Scientist: The target is 5-carboxymethyl-2-hydroxymuconate isomerase from Micromonosporaceae: MPQIVVSYSADLEAHLDRAGFARKLHESASPMINAKLQDFKTRFLPIGEYVIGTGEESDRLLHVDFGLLDGRTEEIRERVGELVLELLRESLAEDAPPPVHITVEVREMHRGSFRKHITG

The starting design is a 69-residue minibinder: ASESEKEAARAKIDYFKAEATYYAKIILELAKGGSDGEFSPEVKAYQAKYFYYFDRYMAYRRLLKELNQ

The predicted pose of the binder on its target:
């Protein structure tokens, strides 16, 4: 039940292949963490106001919070983090205004309290 | 970089992607009746093969990007 949140400086929108990132991530991570492809949910949050460090201008952020249910090993979580970072670097156009601070956190979600329902 | 070098890198990308995809399908088939994140010894064995081919697929993608610069 991976819950993935991509937060990015709003003016990166034209420089970030969001659909390509999500597709590649879902396809690559599914066998890596043994989660069903259809259970991956990626959302994209453009951020209009943020501060990096001292708040001097021009720095931009691109951060992924990759949530997965607990029970995987540390090695699997580390591989997921590496995968996400590499796909982010590939999905960000070379002409994106530097510097862009690219970060990834892999977060364990509590399995015992997780609930899911699909309407229909 | 020469067009011959780029063509060789593309061939490696295709090969490693095809192999990684093959093992990904096996893992997903084994997981159909299982729980999220279940790691049977059989799944772990196929994941090791998937990691081997996937890592090389990504390495050659990086190489091709460098050759195009």

How does it sit?

Colleague: Every structure and binding change here is a computational prediction, not an observation. The binder has two helices joined by a loop. Its first helix lays A24, I27 and L28 against target S30 and P31. Its loop reaches target N34, R72 and R111. Its second helix sets Y50, F51 and F54 around target M32, and D55, R61 and R62 pair with target R79, E90 and E86. This design is the reference until a variant improves on it.

Scientist: Binder G34, in the loop, grazes target K36. Is predicted binding lower or higher after G34->D?

Colleague: Neither; essentially the same, so the reference stands. The aspartate hydrogen-bonds to the backbone of target M1, but binder D36 loses that same bond, and the new charge sits near target D39. Gains and costs may cancel.

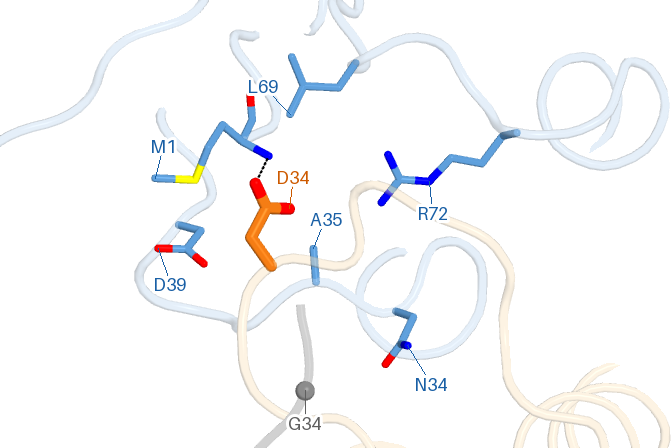
G34->D near target M1, N34 and D39, with the old binder overlaid on the new pose; old side chains are gray, new ones orange and target residues blue. Throughout, dashed lines are the polar contacts of just the one model drawn; a bond that most other predictions lack is treated as absent in the text.

Scientist: In that loop, D36 forms salt bridges with target R72 and R111 and touches M1 and L69, while binder E38 hydrogen-bonds through its backbone to target N34. Suppose D36->V and E38->I were introduced. What would happen?

Colleague: Predicted binding would weaken. The valine finds no lasting partner, and the isoleucine merely rests against target N34. Losing the salt bridges is a plausible cause, though the two mutations can't be separated.

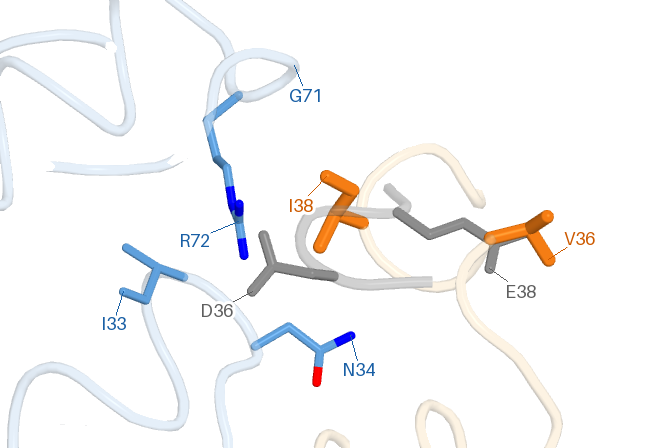
D36->V and E38->I near target I33, N34, G71 and R72, with the old binder overlaid on the new pose.

Scientist: K32, in the binder's first helix, has no lasting contact with the target. How would binding shift with K32->R?

Colleague: It is not expected to shift. The arginine keeps the charge and finds no partner either.

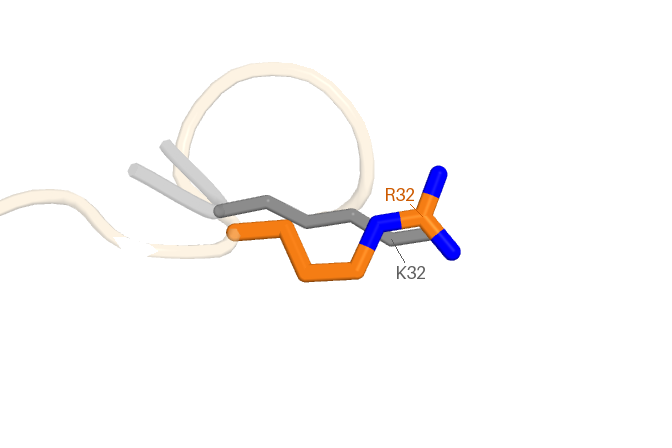
K32->R, with no target residue close enough to draw.

Scientist: Back to binder G34 and its glancing contact with target K36. Would one anticipate the G34->L variant to bind less well than the reference?

Colleague: No; better binding is predicted, and it becomes the reference. The leucine only brushes target N34, while binder S35 gains a backbone hydrogen bond to that residue and binder Q69 bonds to target E94. Some packing on target M32 and L69 is lost, so the contacts don't clearly explain the gain. Leucine may restrain the loop without bringing aspartate's charge.

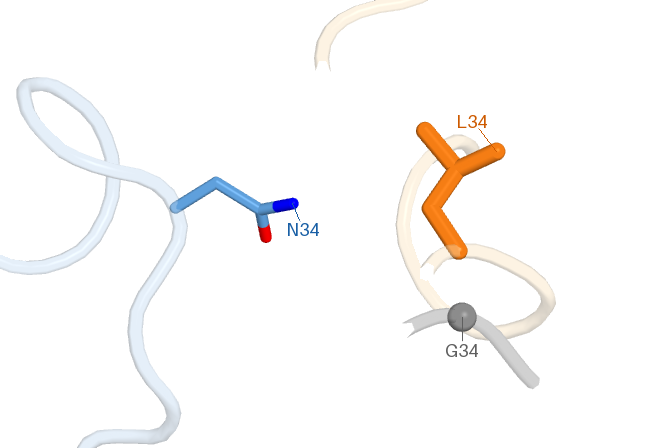
G34->L beside target N34.

Scientist: A31, in the binder's first helix, just reaches target N34. Is binding lower or higher after A31->I?

Colleague: Higher, by prediction, so this is the new reference, with L34 retained. The isoleucine nestles against target N34 and A35, probably filling room that alanine left empty. Binder L34 and Q47 gain hydrogen bonds to target K36 and N34, though binder S35 loses its bond and F39 its contacts.

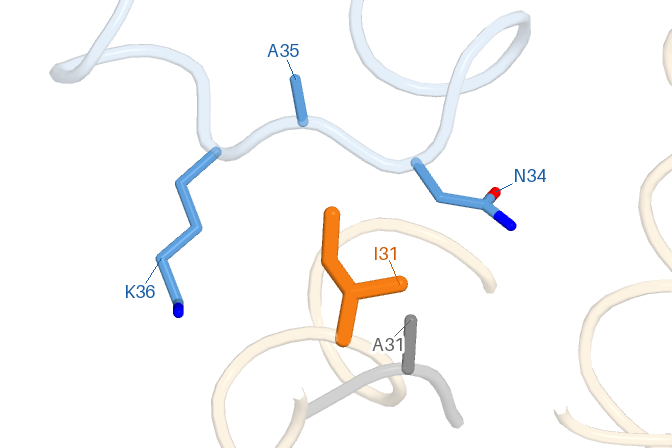
A31->I beside target N34, A35 and K36.

Scientist: One turn earlier, binder L28 leans on target S30. Suppose it became an aromatic, L28->F?

Colleague: The model expects little change, and the reference stays. The ring also reaches target P31, but that extra contact seems to add little.

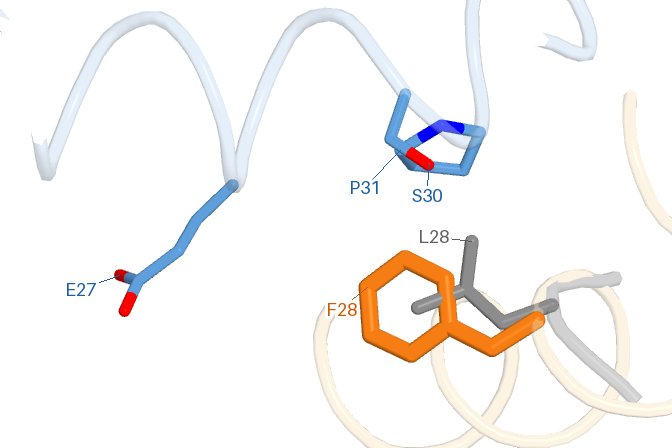
L28->F beside target E27, S30 and P31.

Scientist: A45, in the binder's second helix, doesn't engage the target. How would binding shift with A45->K?

Colleague: Predicted binding holds level. The lysine doesn't engage it either, so the added charge apparently has nothing to pair with.

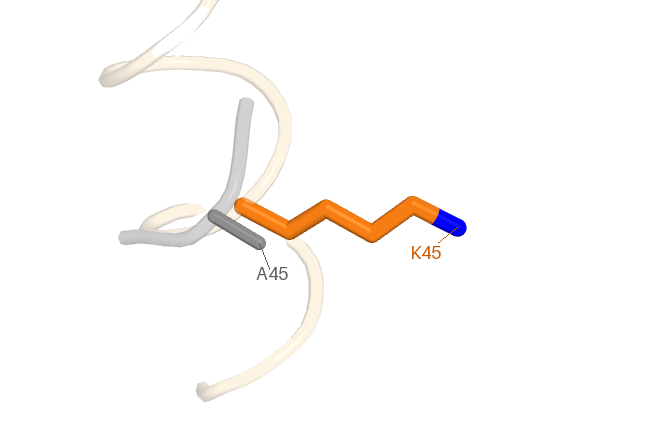
A45->K, with no target residue within drawing range.

Scientist: Binder Y50, in that helix, covers target P31 and M32 and hydrogen-bonds to the backbone of target S28. Would one anticipate Y50->F to bind less well?

Colleague: Yes, weaker binding is predicted. Phenylalanine keeps both packing contacts but has no hydroxyl for the hydrogen bond, which suggests that bond is worth keeping.

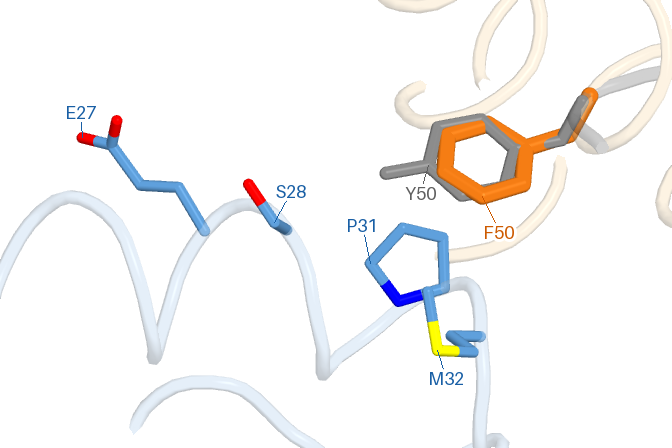
Y50->F beside target E27, S28, P31 and M32.

Scientist: Farther along, binder R62 forms a salt bridge with target E86. Is binding lower or higher after R62->K?

Colleague: Essentially the same in the model, so R62 stays. Lysine lies against target E86 and keeps the bridge, so either positive side chain seems to serve.

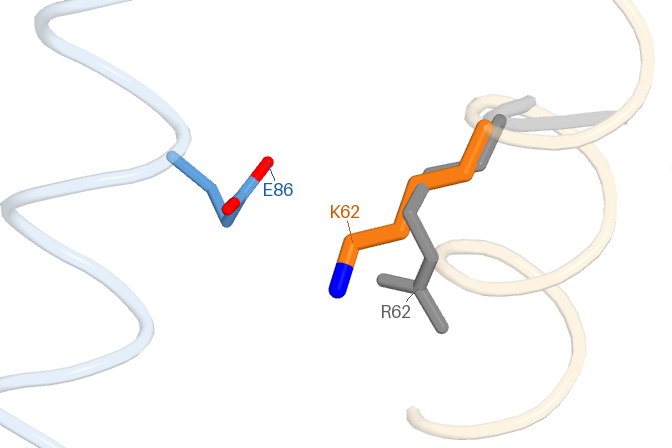
R62->K beside target E86.

Scientist: Binder D36 holds the two target arginines, and F54, in the second helix, sits against target S28, M32 and L83. Suppose D36->Q and F54->L came together?

Colleague: Predicted binding would fall sharply. Glutamine hydrogen-bonds to target M1 and D39 but forms neither salt bridge. Leucine only skims target S28 and M32 and misses L83. Either the lost charge or the thinner packing could be responsible, or both.

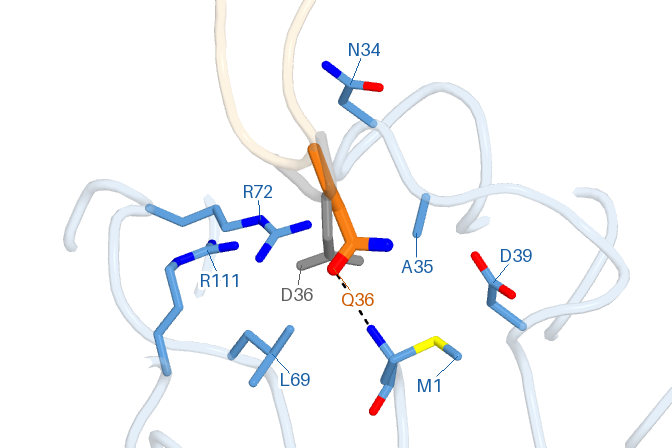
D36->Q among target M1, D39, L69, R72 and R111.

Scientist: G37, in the binder's loop, makes a backbone-to-backbone hydrogen bond with target N34. How would binding shift with G37->E?

Colleague: It is expected to weaken greatly. The glutamate forms salt bridges with target R72 and R111, but the backbone bond goes, and binder D36 loses its contacts with target M1 and L69. Glycine can adopt backbone angles that other residues resist, so this loop may need it to seat properly. New salt bridges don't guarantee a gain.

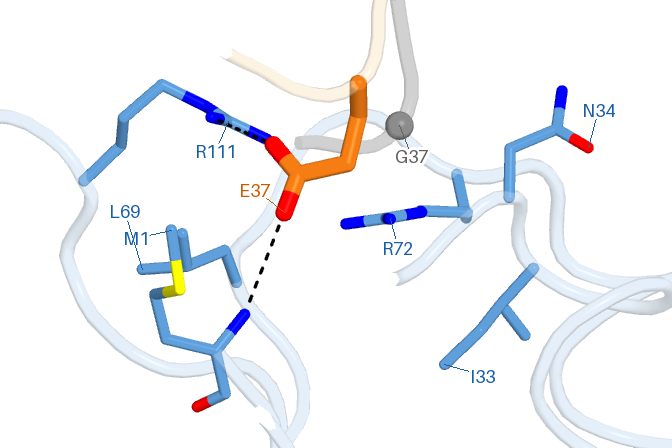
G37->E among target M1, N34, L69, R72 and R111.

Scientist: Take binder Y50, with its bond to target S28, and binder M58, which rests on target E86. Would a variant with Y50->F and M58->R bind less well than the reference?

Colleague: No, comparable binding is predicted, and neither mutation is kept. The phenylalanine again lacks the hydrogen bond, while the arginine bridges to target E86 and E90. Since Y50->F alone is predicted to weaken this same reference, the arginine probably makes up the loss.

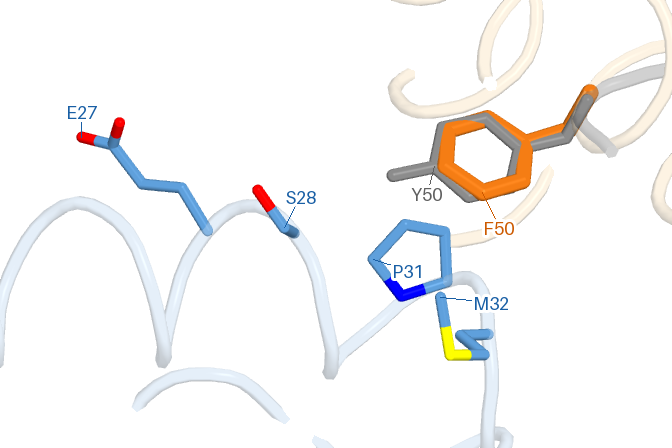
Y50->F near target E27, S28, P31 and M32.

Scientist: Return to binder D36, at the target arginines, and F54, over target M32 and L83. Is binding lower or higher after D36->L with F54->L?

Colleague: Far lower, the model says. Binder L36 lies against target R72 and R111 but can't balance their charge, and L54 makes only faint contact with the patch the ring covered. Binder G37 also loses its backbone bond. Both variants with F54->L fare very badly, but both also remove D36, so the blame can't be divided.

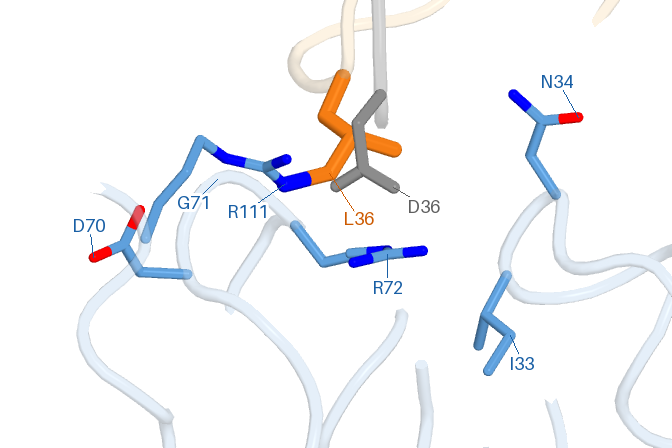
D36->L near target N34, R72 and R111, with the old binder overlaid on the new pose.

Scientist: Binder I31 touches target N34 and A35. Binder Q47, in the second helix, hydrogen-bonds to target N34 and the backbone of P31 and M32. Suppose I31->Y and Q47->V were introduced?

Colleague: Binding is predicted to drop steeply. Tyrosine bonds to the backbone of target P31 and touches N34, but valine can't replace the glutamine's hydrogen bonds, and the binder's loop loses its hold on target K36, M1 and L69. Lost polar contacts, crowding by the ring, or both could account for it.

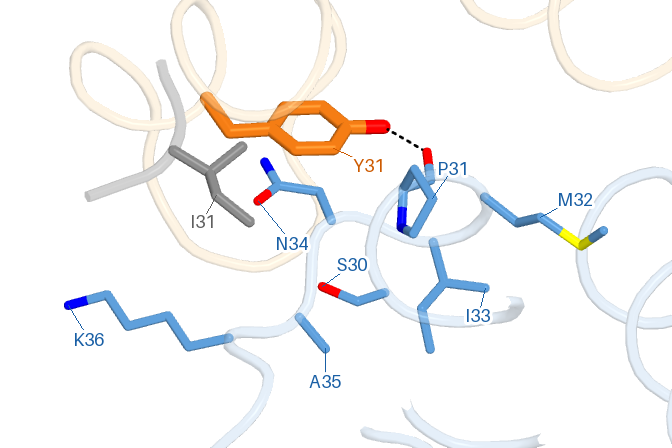
I31->Y beside target P31, N34, A35 and K36.

Scientist: Binder F39, in the loop, now has no lasting target contact, and R61, in the second helix, pairs with target E90. How would binding shift with F39->I and R61->K?

Colleague: Predicted binding strengthens, and both mutations join the reference. The isoleucine lightly touches target N34, the lysine keeps the salt bridge, and binder L28 now reaches target P31. Such small changes don't readily explain the gain, and neither mutation can be credited alone.

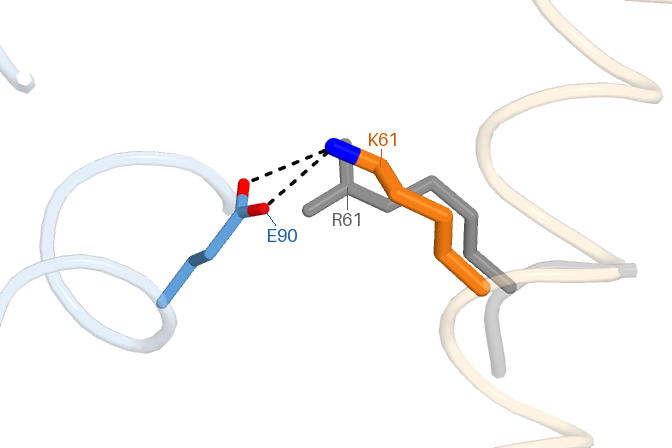
R61->K beside target E90.

Scientist: With binder L28 now against both target S30 and P31, would one anticipate L28->F to bind less well?

Colleague: No, the prediction is again comparable, and leucine stays. The ring touches the same two residues, so its bulk seems to offer nothing more.

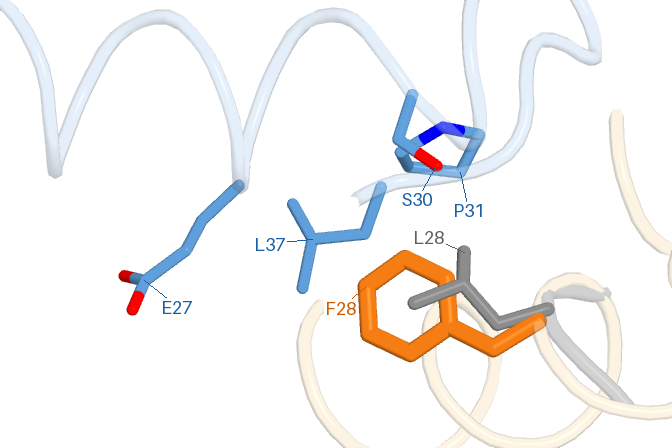
L28->F near target E27, S30, P31 and L37.

Scientist: K12, early in the binder's first helix, is clear of the target. Is binding lower or higher after K12->Q?

Colleague: Neither, as modelled. Glutamine is also out of contact, so the charge here appears unimportant to the interface.

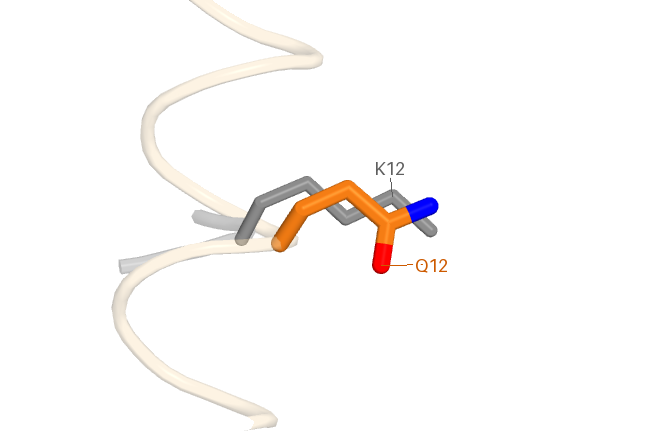
K12->Q, with no target residue near enough to show.

Scientist: Binder Y22, in the same helix, has no stable target partner. Suppose it lost its hydroxyl, Y22->F?

Colleague: Little change is expected, and the reference stands. Phenylalanine has no partner either. Unlike the hydroxyl of binder Y50, this one has no bond to the target to lose.

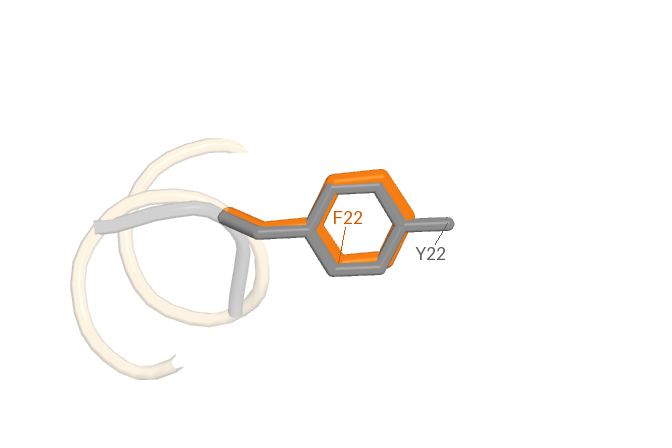
Y22->F, with no target residue close enough to draw.

Scientist: Which design comes out best overall?

Colleague: The one carrying A31->I, G34->L, F39->I and R61->K. It is predicted to bind far better than the start, with a confidently modelled interface. Its sequence is: ASESEKEAARAKIDYFKAEATYYAKIILELIKGLSDGEISPEVKAYQAKYFYYFDRYMAYKRLLKELNQ

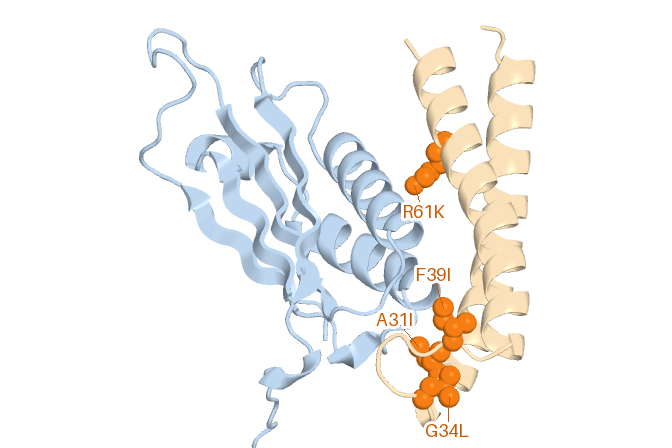
The final complex, with the target pale blue, the binder pale orange and the side chains that differ from the start as orange spheres.

Scientist: So what does this target want from a binder?

Colleague: The predictions favor close nonpolar cover of the target's S30 to A35 stretch, backed by well-placed hydrogen bonds. On the binder, that means isoleucine at 31, leucine or phenylalanine at 28, and tyrosine at 50 to reach the backbone of target S28. The best design also keeps Q47 for its hydrogen bonds and F51 and F54 around target M32, though none of those three is changed alone.

In the binder's loop, they favor leucine at 34, glycine at 37 and, on the evidence of paired mutations, aspartate at 36 facing target R72 and R111. Along the second helix, D55 meets target R79, and positive side chains at 61 and 62 suit target E90 and E86. Arginine at 58 may help there too, while I39 and K61 are supported only as a pair.

Mutations away from the interface bring no predicted gain. Avoid removing the Y50 hydroxyl, be wary of neutralizing D36 or shrinking F54 or Q47, and don't trade the backbone fit of G37 for extra salt bridges.